# A minibinder against the mRNA interferase ChpB

The target, ChpB from Pseudomonadota: MAKYNFKRGDIITVCLNPVVGNELQGESRPALVLSDHTFHNLGFMMIAPITQGNAALARNNGFAVTLSGTGCKTQGVIVAYQSRIIDFKGRNAKKVESVPDYILAETQDIIEAILKD

The starting 67-residue minibinder: SKKEEIEKYYSAEKFKKAIKLFKKALKGGFSEKEEKELKKELEKEKEKGDLNSIAIKLKYMVKLENQ

Folding the sequences together gives this model.
Amino acid sequence: MAKYNFKRGDIITVCLNPVVGNELQGESRPALVLSDHTFHNLGFMMIAPITQGNAALARNNGFAVTLSGTGCKTQGVIVAYQSRIIDFKGRNAKKVESVPDYILAETQDIIEAILKD
Amino acid sequence: SKKEEIEKYYSAEKFKKAIKLFKKALKGGFSEKEEKELKKELEKEKEKGDLNSIAIKLKYMVKLENQ
Repeated sequence: MAKYNFKRGDIITVCLNPVVGNELQGESRPALVLSDHTFHNLGFMMIAPITQGNAALARNNGFAVTLSGTGCKTQGVIVAYQSRIIDFKGRNAKKVESVPDYILAETQDIIEAILKD
Repeated sequence: SKKEEIEKYYSAEKFKKAIKLFKKALKGGFSEKEEKELKKELEKEKEKGDLNSIAIKLKYMVKLENQ
């Protein structure tokens, strides 16, 4: 029974909480949803942030997954190694689109490799 | 060494807890007992916002330096 309309592979915008102030908390950023509705029903979500900063891609030697050439409207790279669990309620989470299945699978493979150790 | 200092900063229990939470988020599908335990643990980690992402990021960066 899904309380929220988010699924694995969705790109959302969400306020990623800085250390201080509601003004800093108001900035929405794109992220890839990695968890499913059963996790979301608890009020939490696992996301990988999406950034347009080329420095992150260059420094991580392809451990970021590009959205270039995927047909997505969202631009940038999925930064799999910066994945985190967030309390998404109260962060203005909104679905934008979904990535192709191969992008989700590629991101999952990177995260599984990180967690394997 | 630098690797040993990073691993000392991440206690084995803290690191295992972060991995467990991420694996559960990726897996989904929980019994009532698992839901209760997981929600309690997630509420506890809520104040630490970035702990799980920091653990994954630092572990990944250590692996990059050793490649």

The site is largely hydrophobic. Binder helix 2 lies against target M46, I85 and L115, and its end and the following turn make backbone hydrogen bonds to target R8 and T38. Helix 3 covers target F39, L42 and F44, while helix 4 meets target F63, Y81 and I114. All structures and binding outcomes here are computed, not measured.

## Helices 3 and 4 on the hydrophobic surface

The first variant carries L21→R, E35→T and L42→Y, and its predicted affinity is sharply down. Originally, binder L21 grazes target I85, binder E35 rests on target L42, and binder L42 sits against target F39 and F44. The variant has no reliable docked position. Added charge or bulk may disrupt this nonpolar surface, but no single substitution can be blamed.

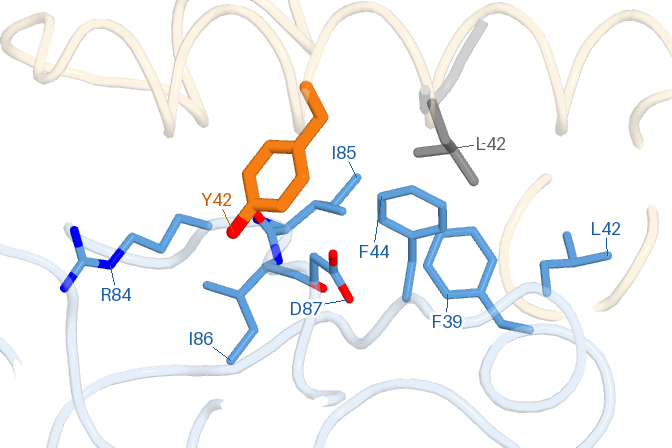
Binder L42→Y, laid onto the earlier pose near target F39, F44 and I85, with the old side chain gray, the new one orange and target residues blue. Each close-up shows one of several predicted models, with close polar atoms joined by dashes; only those that persist from model to model count as bonds in the text.

The E43→L, I56→Y and Q67→W variant brings no real predicted gain or loss. Binder L43 meets target F44 as the glutamate did, and position 67 stays off the target. Binder Y56 gives up the isoleucine's contacts with target Y81, I114 and L115, and the contacts do not explain why that costs so little. The starting design remains the running best.

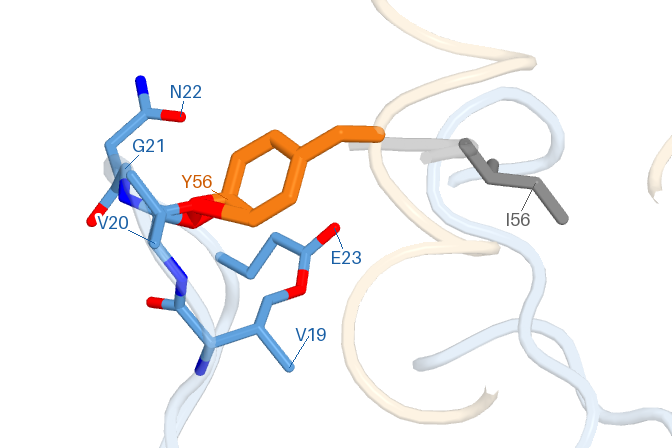
Binder I56→Y near target V19, V20 and E23, with the old binder laid onto the new pose.

Introduced together, S53→L, K57→F and M61→Q are a predicted improvement for binding. Where the serine had no lasting contact, binder L53 nestles among target Y81, S83, I111, I114 and L115 and makes a main-chain hydrogen bond with S83. Binder F57 trades the lysine's backbone bond to target Y81 for packing against N60, F63, Y81 and I114. Position 61, previously unengaged, now hydrogen-bonds to target N60.

The binder also shifts, so that its D50 forms a salt bridge with target R91 and its L51 pairs backbones with target I85. Burying more nonpolar surface plausibly helps, although the three effects cannot be separated. All three substitutions are carried forward.

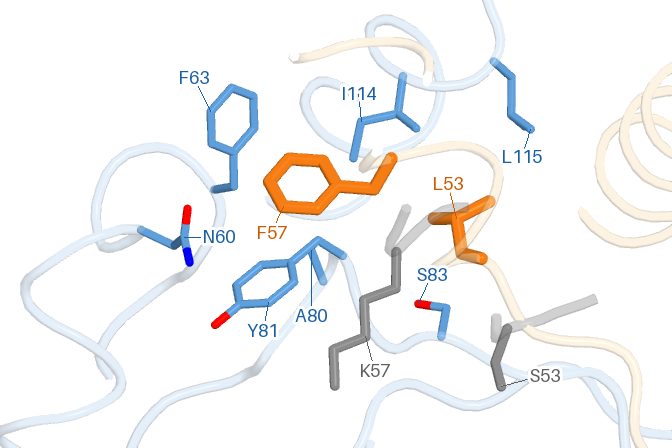
Binder S53→L and K57→F with target N60, F63, Y81, S83, I114 and L115.

## The connecting loops and their neighbours

The L21→F, G28→L and F30→D variant should bind far less tightly than the running best. Binder F21 remains marginal, and L28 finds target E112, but D30 abandons the phenylalanine's packing on target T38 and F39. The backbone bonds from binder K27 to target R8 and binder G29 to target T38 also go. The turn may need its flexible glycine, its aromatic anchor, or both.

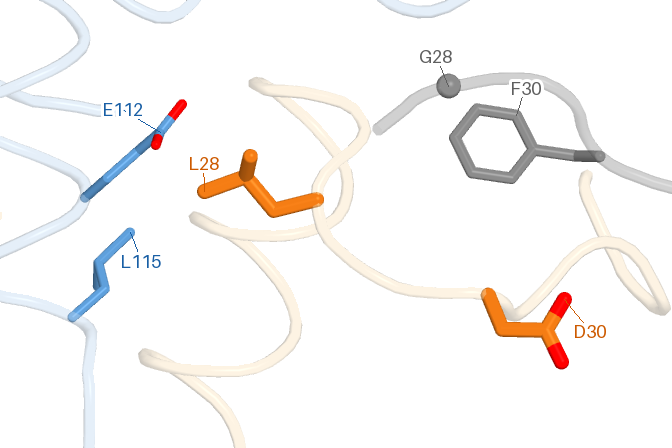
Binder G28→L and F30→D with target E112 and L115, the old binder laid onto the new pose.

The E43→L, L51→F and I54→Q variant loses predicted affinity. Binder L43 again keeps target F44. Binder F51 still touches target I85 but lacks the backbone bond, and Q54 only skims target Q82, against which the isoleucine packed. The binder also loses its D50 salt bridge to target R91 and its L53 backbone bond to target S83, suggesting a poorer fit along the target strand.

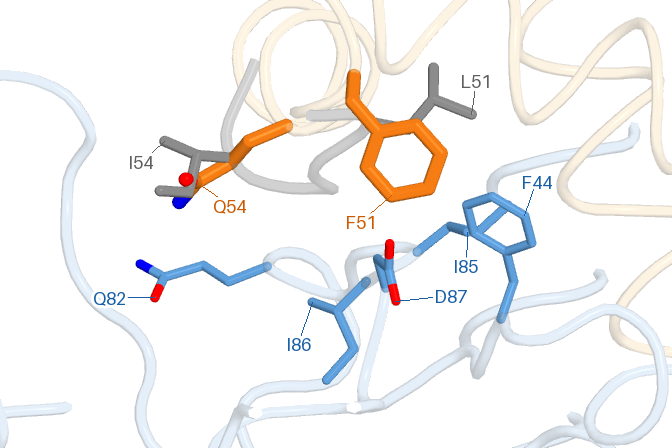
Binder L51→F and I54→Q near target F44, Q82 and I85, with the old binder laid onto the new pose.

Introducing G28→K, G29→S and N52→Q greatly lowers the modelled affinity. The backbone bond to target T38 passes from binder position 29 to 28, and Q52 loses the asparagine's faint contact with target S83 and R84. The binder moves, breaking its salt bridge to target R91 and backbone pairing with target I85. Glycine allows backbone angles that other residues resist, so a distorted turn is a reasonable suspect.

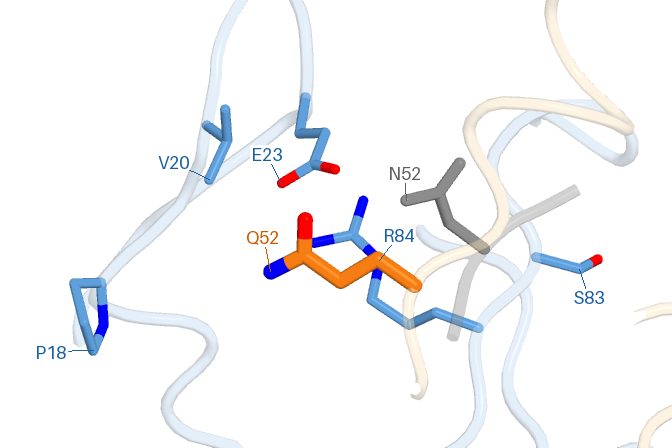
Binder N52→Q with target V20, E23, S83 and R84.

With I56→E alone, predicted affinity is down. The isoleucine lies against target I114 and L115, whereas the glutamate holds neither, and the links to target R91 and I85 again suffer. A carboxylate is probably a poor partner for this greasy patch. Tyrosine was tolerated here in an earlier background, so the trouble may be the charge more than the missing isoleucine.

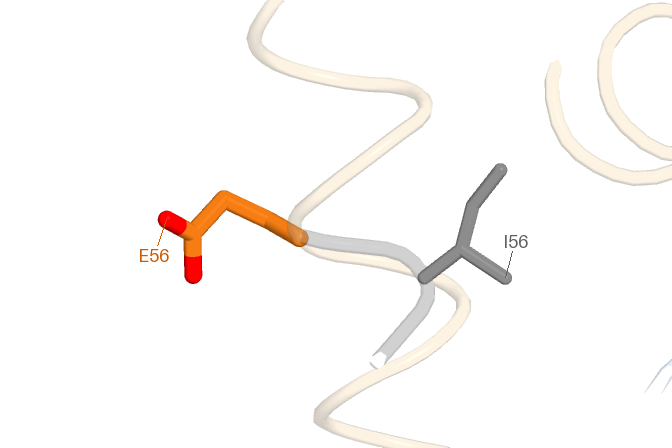
Binder I56→E, with the old binder laid onto the new pose and no target residue close enough to draw.

The K46→L variant is a keeper, predicted to bind better. The lysine lies against target F44 and forms a salt bridge with D87. Leucine gives up that bridge, keeps F44 and adds target I85 and I86, while binder D50 settles against target R84. An exposed ion pair often earns little because water competes for both partners, so hydrophobic burial is probably the better bargain. This variant becomes the running best.

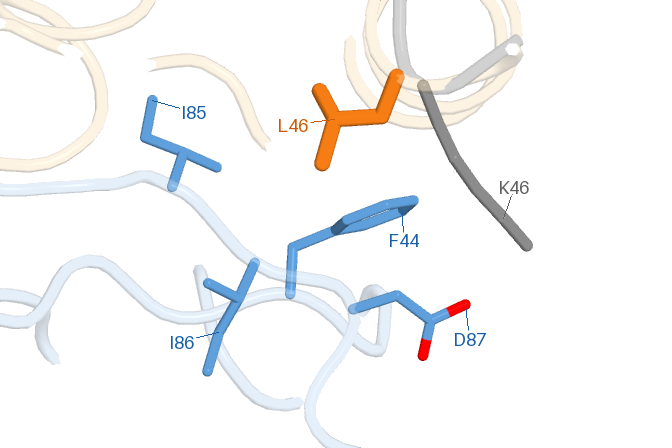
Binder K46→L with target F44, I85, I86 and D87.

## Around the target's C-terminal helix

Introduced into this binder, K23→G, L26→V and Y60→F are a large predicted setback. Binder G23 loses the lysine's contact with target L115, and glycine may also destabilize helix 2. Binder V26 retains target R8 and M46, while F60 keeps target F63 but releases A113 and I114. The binder's K27 bond to target R8 and D50 salt bridge to target R84 disappear too, so the damage is widespread.

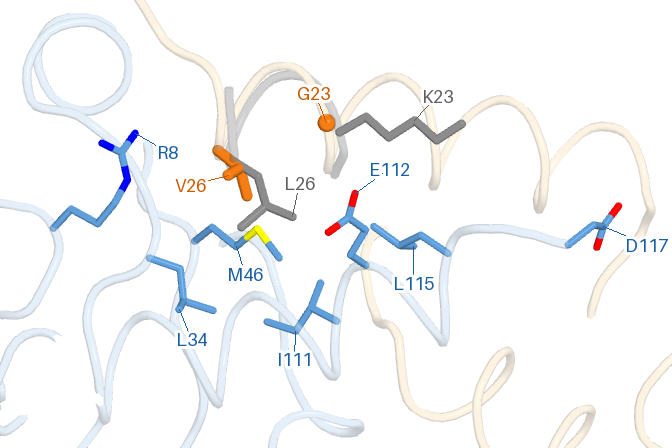
Binder L26→V and K23→G with target R8, M46, I111 and L115.

The K63→F variant should bind about as well as the running best. The lysine only brushes target K116 and D117, and the phenylalanine finds no stable partner. This position seems peripheral, and the substitution is not kept.

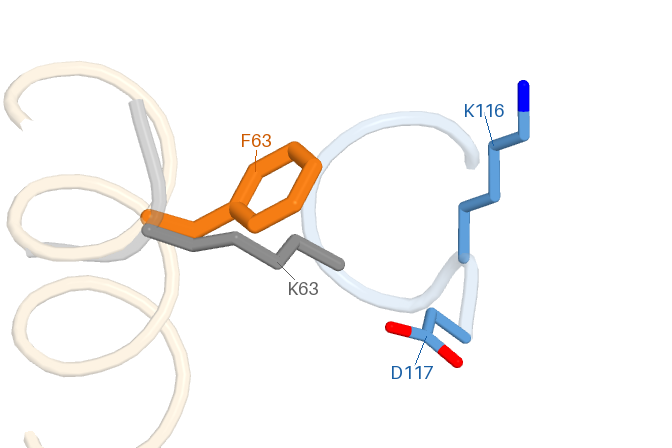
Binder K63→F near target K116 and D117.

The L26→F, I54→D and Y60→L variant loses computed affinity. Binder F26 keeps the leucine's contacts and reaches further, to target Q108, I111, E112 and L115. However, binder D54 leaves target E23 and Q82, perhaps repelled by the glutamate, and binder L60 exchanges target A113 for Y81. Binder F22 also loses target L115, and D50 its bridge to target R84. The larger ring's extra reach evidently does not rescue the combination.

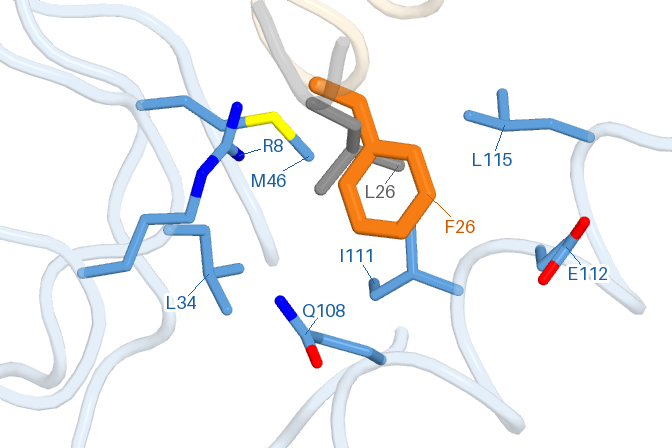
Binder L26→F with target R8, M46, Q108, I111, E112 and L115.

Introducing L38→M, I54→Y and Y60→V lowers the expected affinity. Binder M38 keeps target L42 but loses F39. Binder Y54 gives up target E23 and gains packing and a backbone bond with Y81, while V60 merely grazes target I114, where the tyrosine covered F63, A113 and I114. Binder I56 and Q61 lose their contacts as well, so helix 4 seems less well seated.

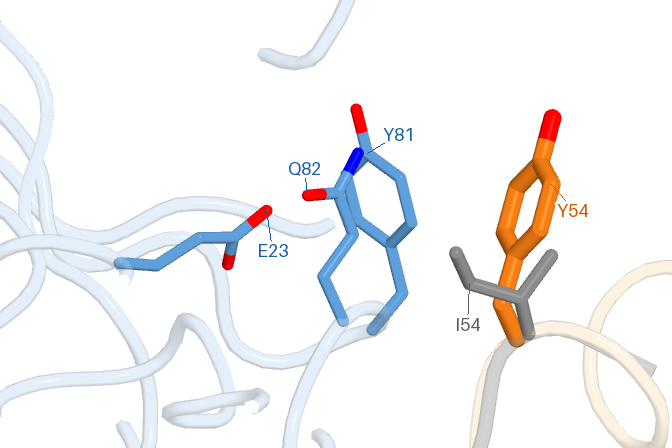
Binder I54→Y with target E23, Y81 and Q82.

## Helix 2 and the target's F39 patch

For A25→Q, G28→N and F30→Y, predicted affinity is steeply down. In the running best, binder A25 fits against target F39 and M46, G28 passes lightly by target R8, D36 and T38, and F30 covers target T38 and F39. The variant cannot be placed with confidence, so crowding of this close approach is only an inference.

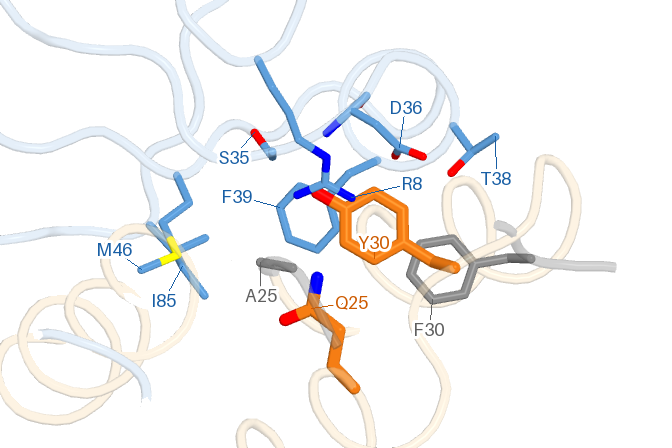
Binder A25→Q and F30→Y, laid onto the earlier pose near target R8, T38, F39 and M46.

The A12→P variant shows essentially no gain and no loss in modelled binding, and is left behind. Neither residue engages the target. Proline is often tolerated at the start of a helix, which may be why it does no apparent harm in helix 2.

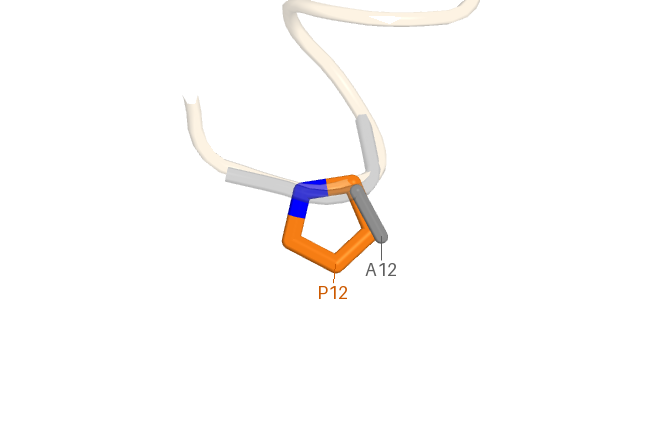
Binder A12→P, with no target residue close enough to draw.

Introduced together, I19→V, K27→Y and L42→K are a severe setback for predicted binding. The shorter binder V19 scarcely reaches target L115, Y27 loses the backbone bond to target R8, and K42 keeps target F44 but not F39. The bond from binder G29 to target T38 also breaks. A charge beside these aromatic rings and a disturbed turn could both contribute.

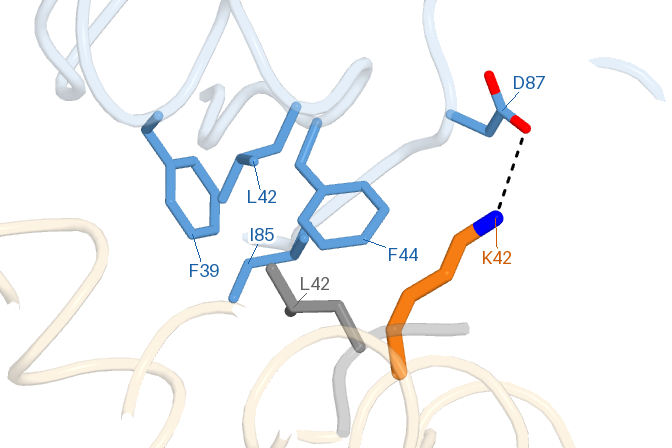
Binder L42→K with target F39, L42, F44, I85 and D87.

## Across the wider interface

The S11→T variant should bind about as tightly as the running best, and is not adopted. Neither side chain in this binder loop holds the target. Elsewhere, binder I54 moves from target Q82 to Y81 and binder Q61 loses its bond to target N60, with little apparent net effect.

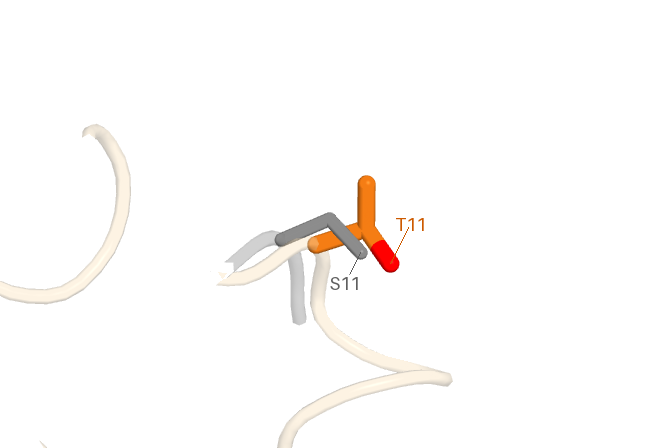
Binder S11→T, with no target residue near enough to show.

The K39→V, F57→I and K63→W variant roughly keeps its predicted affinity, leaving the running best unchanged. Binder V39 rests on target L42 as the lysine did, and W63 has no lasting contact. Binder I57 retains only a glancing touch on target I114 from the phenylalanine's broad footprint, and L53 loses target Y81 and I111. New packing of binder F30 on target L42 and binder I54 on target Y81 may compensate, but the ring at 57 does not look indispensable.

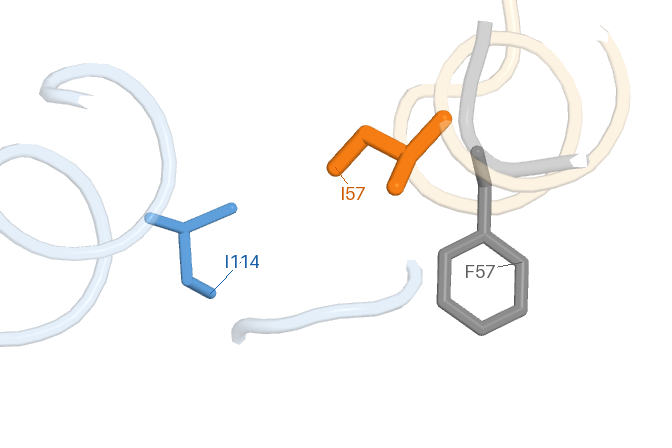
Binder F57→I near target I114, with the old binder laid onto the new pose.

## The assembled interface

The best design overall carries S53→L, K57→F, M61→Q and K46→L: SKKEEIEKYYSAEKFKKAIKLFKKALKGGFSEKEEKELKKELEKELEKGDLNLIAIFLKYQVKLENQ

It is predicted to bind far better than the start, with a confidently modelled interface.

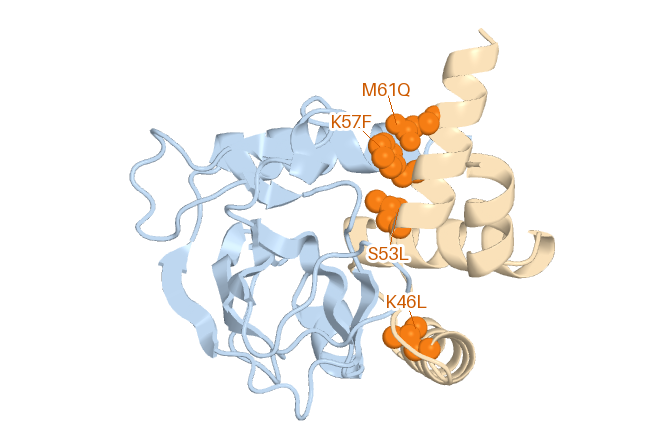
The whole final complex, with the target pale blue, the binder pale orange and the side chains that differ from the start as orange spheres.

The predictions favor a broad hydrophobic face held in register by backbone hydrogen bonds. The clearest single preference is leucine over lysine at binder 46, against target F44, I85 and I86. On helix 4, L53, F57 and Q61 help as a group, while I54, I56 and Y60 extend the packing around target Q82, I114 and F63. Binder F22, A25, L26, F30, L38 and L42 supply nonpolar cover for target F39, F44 and M46.

The favored polar contacts run from the backbone of binder 26, 27 and 29 to target R8, D36 and T38, from the backbone of binder 51 and 53 to target I85 and S83, and from the acidic binder D50 to target R84 and R91.

The predictions argue against glutamate at binder 56. They also discourage replacing binder G28, F30, L42, I54 or Y60, although that evidence comes entirely from combined substitutions. The changes tried at binder 11, 12 and 63 make little predicted difference.